# Side-chain replacements in a minibinder against a Terasakiella coiled coil protein

A histidine set in a loop stood out from the otherwise helical site on the target, a coiled coil domain-containing protein from Terasakiella (possibly a single domain of it). All structures and effects on binding described here were computational estimates, not experimental measurements.

Target sequence: MTHKETYIQKIKKQLDDLEFEIERLKDKAAQKRAQVHVEYSRQMMELNTKKEMLNKELEDLAIASEDAWEELKTGADNAWQDLKEAVERARNHYS

Starting minibinder, 93 residues: SKREEYAKKIKEIFEEVKKESKDKFEFVKLFLEKLLDFIMEEQLKKHGFGEISLEKQKKFTEIFVDLYEHVKKGQIEEGYKKVAEDLIDVLVN

The predicted pose of the binder on its target:
Amino acid sequence: MTHKETYIQKIKKQLDDLEFEIERLKDKAAQKRAQVHVEYSRQMMELNTKKEMLNKELEDLAIASEDAWEELKTGADNAWQDLKEAVERARNHYS
Amino acid sequence: SKREEYAKKIKEIFEEVKKESKDKFEFVKLFLEKLLDFIMEEQLKKHGFGEISLEKQKKFTEIFVDLYEHVKKGQIEEGYKKVAEDLIDVLVN
Repeated sequence: MTHKETYIQKIKKQLDDLEFEIERLKDKAAQKRAQVHVEYSRQMMELNTKKEMLNKELEDLAIASEDAWEELKTGADNAWQDLKEAVERARNHYS
Repeated sequence: SKREEYAKKIKEIFEEVKKESKDKFEFVKLFLEKLLDFIMEEQLKKHGFGEISLEKQKKFTEIFVDLYEHVKKGQIEEGYKKVAEDLIDVLVN
């Protein structure tokens, strides 16, 4: 497995783990829905947007040459960190 | 008009975030956050605490992902203008 392929698999596994937490937060938010309808929508849009940004980075990495992947890795790292931070904010909000 | 009011507010957000951000990744992060806050404020004014429809949520998500794609290409100004136009269309319809 190439370094690029190893990196992609690592991020995909991390995303799968985080998607489980995202689903748990959706359940908690639905329970509080009558109290925070607009904030729920805002957080879901943010989480979905950042998840799709990471997916776009992984798509770009999958087709990138070995010469180009280091710069794309930086973009993927940033997208992952942004998503992780957004999930942490949502977790703290619904705790 | 409502469109002109929204365009002015989004431009103010763009100029503030552009000044505050140190790179394109921070720009997208901050601009997304402030645009989401703007959408929330408009939702509260128009519909109170009602939930934003799933259809609108998807449209907003697609708009923000498109912004990200433009910014990755170094097209920050083009990305801002397209996002503003698309966002206003969703907000007024």

The starting binder met the target through helix 2, helix 3 and the loop joining them. Each mutant was built on and compared with the baseline, the best design up to that point.

## 1. V28E

The first mutant modeled was V28E, and it appeared to impair binding. Val28, on binder helix 2, had only grazed target Met53, and with glutamate there the complex could not be modeled reliably. A charge may have been poorly accommodated beside the nonpolar methionine or within the binder's own packing. Val28 was retained.

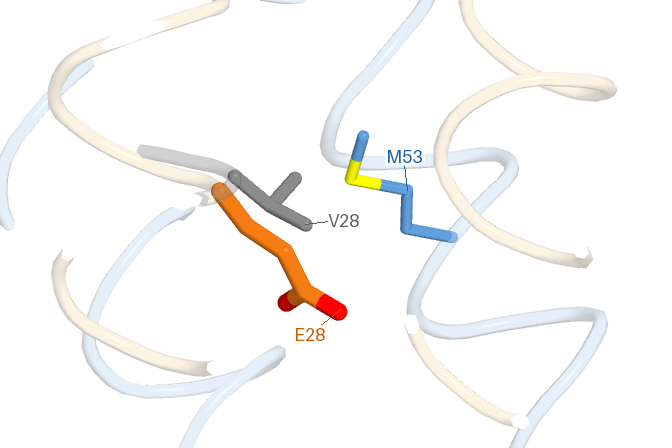
V28E laid onto the earlier design's pose near target Met53, with the old side chain gray, the new one orange and target residues blue. Throughout, dashed lines are the polar contacts of just the one model drawn; a bond that most other predictions lack is treated as absent in the text.

## 2. I39V

With I39V, the binder was predicted to bind about as tightly as before. Ile39, on binder helix 2, had brushed target Met45, whereas the shorter valine made no persistent contact. Binder Gln43 also slipped off target Val38. These contacts seemed to contribute little, and the baseline stood.

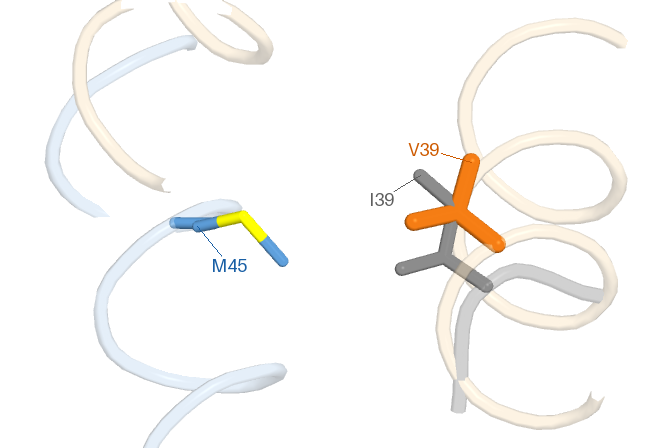
The I39V replacement beside target Met45.

## 3. L36M

For L36M, predicted affinity was essentially flat. Leu36, on binder helix 2, had rested against target Arg42, Met45 and Glu46, and methionine kept the arginine and glutamate contacts. Some packing on target Thr49 and Asn78 was lost elsewhere, while binder Lys29 gained a salt bridge to target Asp82. Either hydrophobic residue apparently suited the aliphatic stems of these charged side chains. Leu36 stayed.

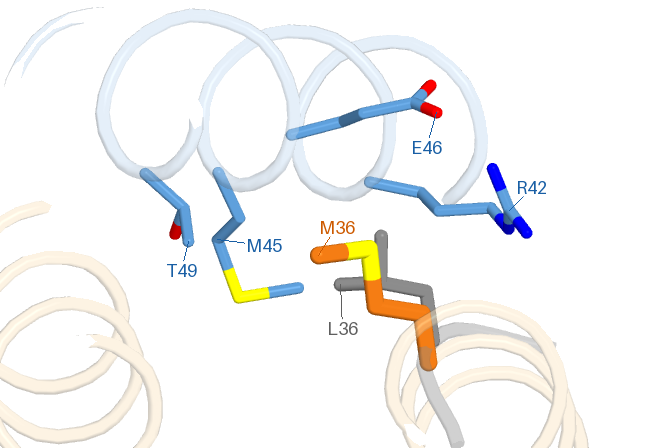
L36M with target Arg42, Met45, Glu46 and Thr49.

## 4. L32Q, D37R, F64D and V65Y

The next mutant combined L32Q, D37R, F64D and V65Y, and modeling suggested that it weakened binding. No dependable bound arrangement emerged. On binder helix 2, Leu32 had lain against target Thr49 and Lys50, and Asp37 had formed a salt bridge with target Arg42. On binder helix 3, Phe64 had covered target Thr49 and Val65 had met target Lys56.

The replacements put polar groups into a hydrophobic patch, set one arginine opposite another and enlarged a small side chain. Any of these could have been responsible, and none was kept.

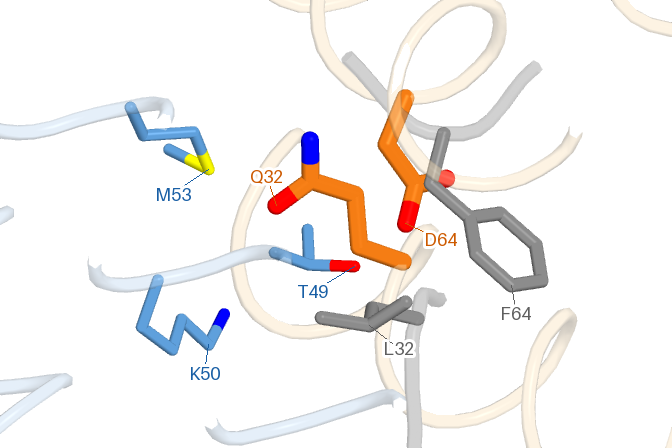
L32Q and F64D with target Thr49, Lys50 and Met53.

## 5. F25Y

Carrying F25Y, the binder appeared in the prediction to hold the target equally well. Phe25, on binder helix 2, had lain over target Thr74, Gly75 and Asn78, and tyrosine still covered the last two. Glycine leaves a shallow hollow on a helix surface, which either ring could plausibly fill. The baseline was unchanged.

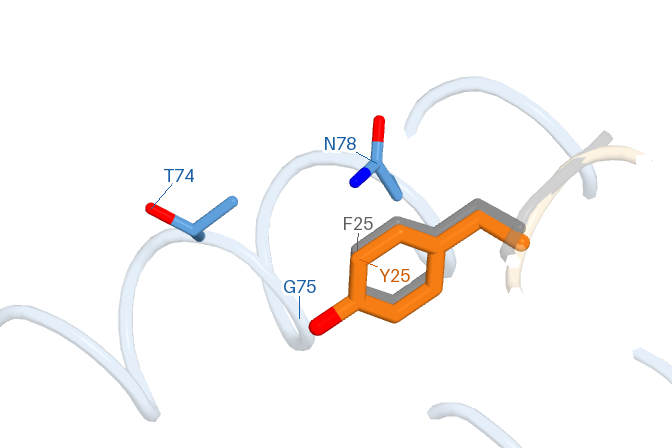
F25Y beside target Thr74, Gly75 and Asn78.

## 6. M40I, F49H, T61H and Y68A

Computed affinity stayed about level for the mutant combining M40I, F49H, T61H and Y68A. On binder helix 2, Ile40 kept the methionine's contact with target Val38 and added Ser41 and Arg42. In the binder loop, His49 lost the phenylalanine's faint contacts with target His37 and Val38. On binder helix 3, His61 preserved packing on target Asn48 and Thr49 and hydrogen-bonded to the latter. Binder Ala68 only skimmed target Met53, giving up the tyrosine's packing on Met53 and Glu57 and its hydrogen bond to Glu57.

Elsewhere, binder Glu33 gained a salt bridge to target Lys50, and binder Ile52 lost its backbone hydrogen bond to target Ser41. Gains may have offset losses, and the set was not adopted.

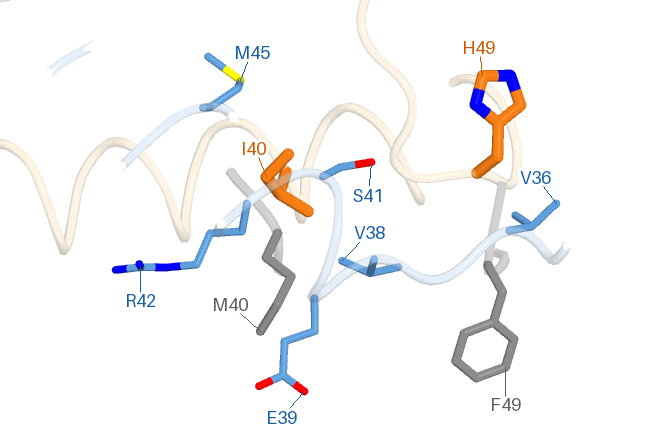
M40I and F49H with target Val36, Val38, Glu39, Ser41, Arg42 and Met45.

## 7. T61N

T61N was modeled alone and appeared to leave binding unaffected. On binder helix 3, asparagine traded the threonine's packing on target Asn48 and Thr49 for a hydrogen bond to Thr49. Among other shifts, binder Glu33 paired with target Lys50, while binder Glu51 lost its salt bridge to target Arg33. The small polar target residues opposite position 61 seemed to accept either packing or hydrogen bonding. Thr61 remained.

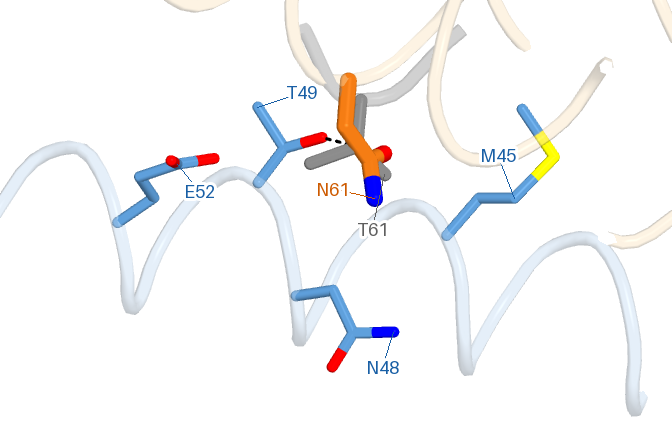
T61N with target Met45, Asn48, Thr49 and Glu52.

## 8. E55S

With E55S, the binder was predicted to bind more tightly. Neither glutamate nor serine at this position on binder helix 3 made lasting contact with the target, and the only interface change was loss of the salt bridge between binder Glu51 and target Arg33. The contacts did not explain the gain. This mutant became the baseline.

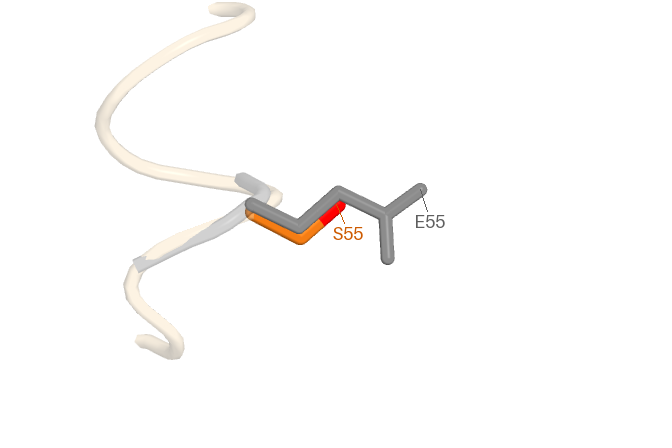
The E55S replacement, with no target residue close enough to be drawn.

## 9. Y68N

For Y68N, predicted affinity fell. Tyr68, on binder helix 3, had packed against target Met53 and Glu57 and hydrogen-bonded to Glu57, whereas the asparagine mutant could not be placed confidently on the target. Alanine had been tolerated here in mutant 6, so losing the ring might not have been the whole cause. A polar amide with low helix propensity may have been less suitable, or the companion replacements in mutant 6 may have compensated. Tyr68 was kept.

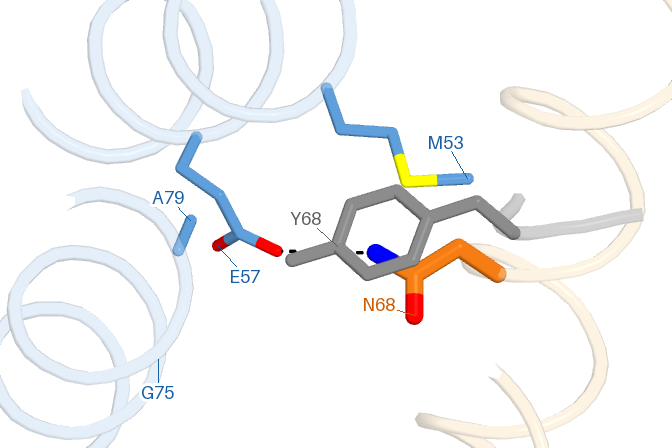
Y68N with target Met53, Glu57, Gly75 and Ala79.

## 10. L32V, L44M, F49D and G50K

Modeled together, L32V, L44M, F49D and G50K appeared to enhance binding greatly. In the binder loop, Phe49 had only brushed target His37 and Val38, but Asp49 packed against His37 and hydrogen-bonded to the Val38 backbone. Binder Lys50 was as peripheral as the glycine it replaced. On binder helix 2, Met44 maintained the leucine's contact with target Val38, while Val32 withdrew from packing on target Thr49 and Lys50 to graze Thr49 and Met53.

A carboxylate is well suited to backbone amides left exposed near a loop, which made Asp49 a plausible contributor, although no mutant isolated it. All four replacements entered the baseline.

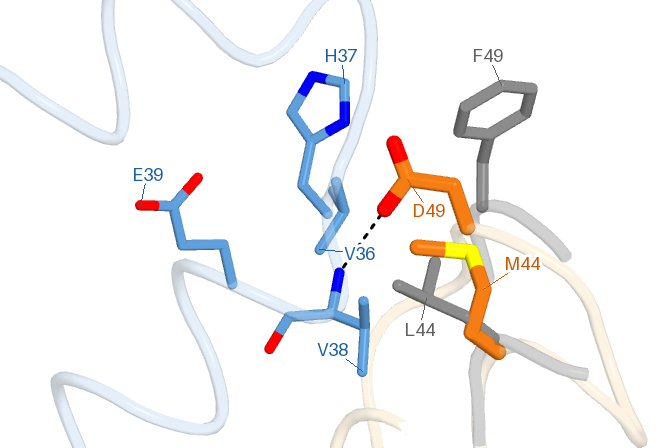
F49D and L44M with target Val36, His37, Val38 and Glu39.

## 11. F25T

With F25T, the binder was expected to bind far less tightly. Binder Phe25 had covered target Gly75 and Asn78, whereas threonine reached only Asn78. Binder Glu33 lost its salt bridge to target Lys50, although binder Lys29 gained one to target Asp82. Given that tyrosine had been tolerated, this surface seemed to call for a broad ring that a short, branched residue could not replace. Phe25 was retained.

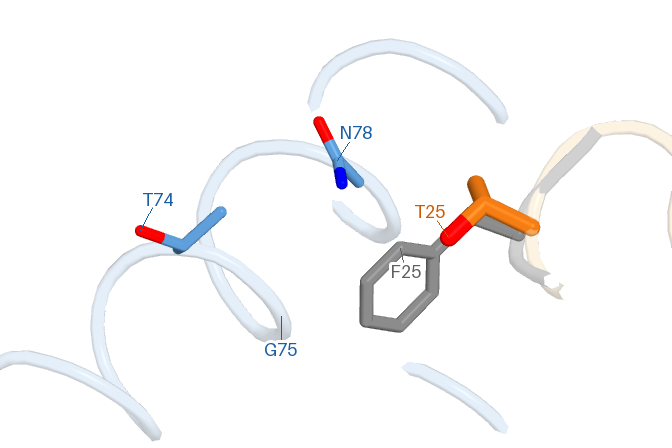
F25T beside target Thr74, Gly75 and Asn78.

## 12. F25Y, M40Q, E51I and I52K

Computed affinity dropped sharply for the combination of F25Y, M40Q, E51I and I52K. Binder Tyr25 kept the ring's contacts with target Gly75 and Asn78. Binder Met40 had packed on target Val38, Glu39 and Arg42, but glutamine held only Arg42. In the binder loop, Ile51 merely skimmed target Ser41, and Lys52 lost the isoleucine's packing on target Val38 and Ser41 along with its backbone hydrogen bond to Ser41. Binder Asp49 also left target His37 and Val38.

Since F25Y alone had been neutral earlier, the loss of hydrophobic cover around target Val38 was a likelier cause, though the replacements could not be separated. The baseline stood.

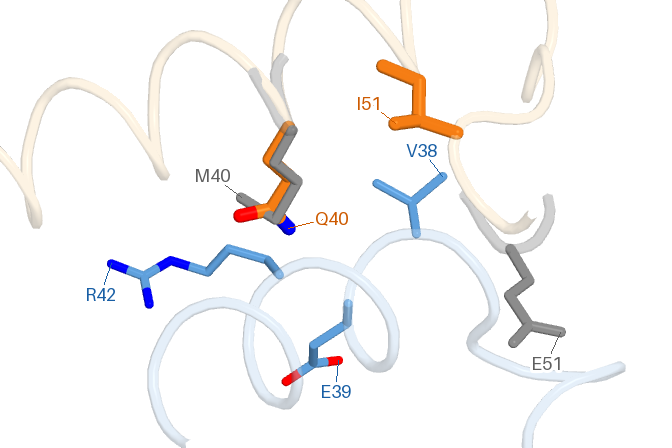
E51I and M40Q with target Val38, Glu39 and Arg42, the old binder laid onto the new pose.

## 13. E69Q

The E69Q mutant was modeled and showed no evident change in binding. Glu69, on binder helix 3, had sat near the like charge of target Asp60. Glutamine removed that pairing and lightly touched target Lys56. The repulsion was perhaps already screened by solvent or by neighboring lysines. Glu69 stayed.

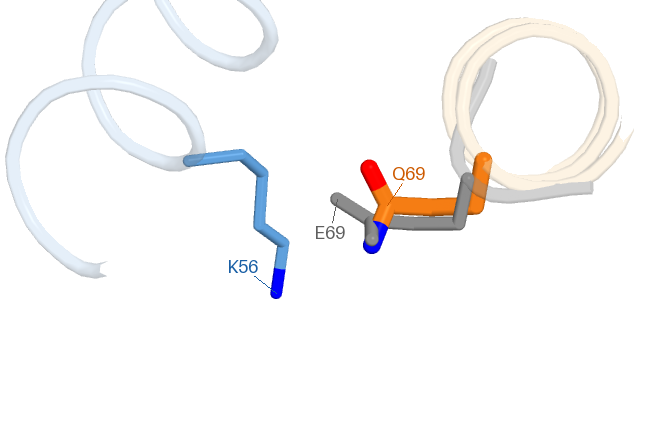
The E69Q replacement beside target Lys56.

## 14. E51A

With E51A, the binder was predicted to bind much more tightly. In the binder loop, Glu51 had made only glancing contacts with target Arg33, His37, Val38 and Ser41. Ala51 packed against target Val36 and formed a main-chain hydrogen bond with its backbone. Binder Glu69 also no longer lay close to target Asp60.

The small side chain probably let the two backbones approach. The bulkier isoleucine had made no such bond in mutant 12, albeit amid other replacements. E51A joined the baseline.

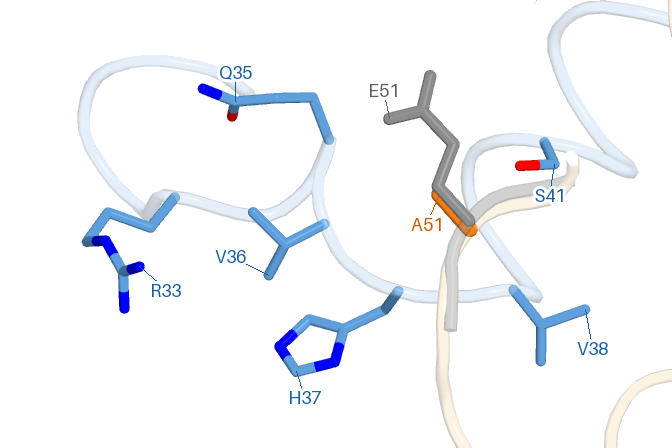
E51A with target Arg33, Gln35, Val36, His37, Val38 and Ser41.

## 15. F25W

For F25W, predicted affinity held about steady. In this baseline, binder Phe25 lay against target Asn78, Ala79 and Asp82, while tryptophan covered Gly75 and Asn78. Binder Lys29 gained a salt bridge to target Glu85, and binder Glu69 again approached target Asp60. The shallow surface apparently accepted any of the three large aromatic residues. Phe25 remained.

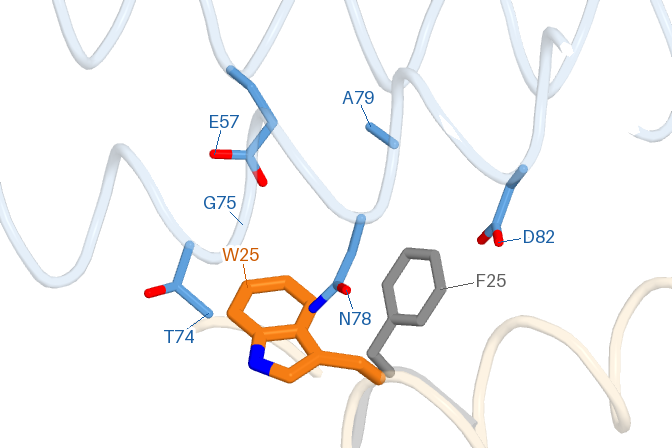
F25W with target Glu57, Thr74, Gly75, Asn78, Ala79 and Asp82.

## 16. T61V

When T61V was modeled, it appeared to leave binding much as it was. Binder Val61 packed on target Met45 and Asn48, where threonine had met Asn48 and Thr49. Elsewhere, binder Val28 settled against target Met53, binder Lys29 paired with target Glu85, and binder Asp49 made a main-chain hydrogen bond with target Val38. As with asparagine, position 61 seemed permissive, and the replacement was not adopted.

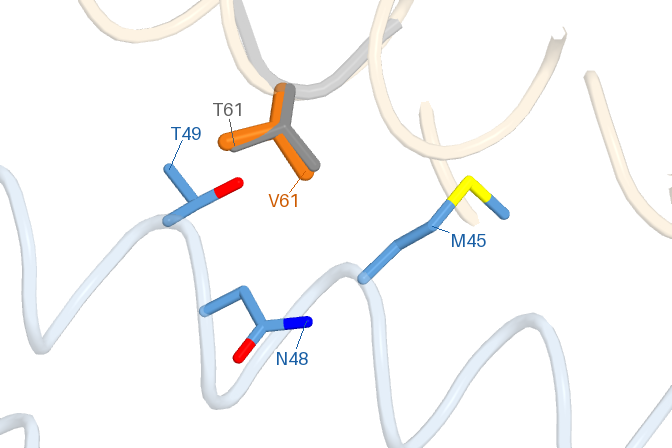
T61V with target Met45, Asn48 and Thr49.

## Final design

The best design was mutant 14, which carried L32V, L44M, F49D, G50K, E51A and E55S. Its interface was modeled with confidence, and it was predicted to bind far better than the starting design.

Final sequence: SKREEYAKKIKEIFEEVKKESKDKFEFVKLFVEKLLDFIMEEQMKKHGDKAISLSKQKKFTEIFVDLYEHVKKGQIEEGYKKVAEDLIDVLVN

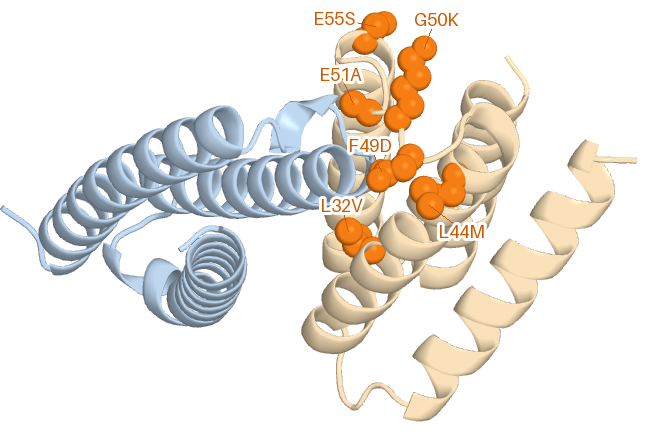
The final complex, with the target pale blue, the binder pale orange and side chains that differ from the start as orange spheres.

## What the predictions favored

Near target Val36, His37 and Val38, the predictions favored a binder loop that hydrogen-bonded to the backbone. Alanine at binder position 51 had the clearest support, while Asp49 arrived as part of a beneficial group. Binder Met40, Met44 and Ile52 supplied hydrophobic cover for target Val38. Serine was preferred to glutamate at binder position 55, for reasons that remained unclear.

Along the helices, the predictions favored an aromatic ring at binder position 25 near target Gly75 and Asn78, leucine or methionine at 36, and Tyr68 against target Met53 and Glu57. Binder Asp37 and Lys72 remained paired with target Arg42 and with target Glu57 and Asp60, respectively, though neither was tested alone. Binder positions 39, 61 and 69 tolerated the replacements tried.

The predictions argued against glutamate at binder position 28, threonine at 25 and asparagine at 68. Less specifically, they disfavored combinations that put polar or charged side chains in place of the hydrophobic residues facing target Val38 or Thr49.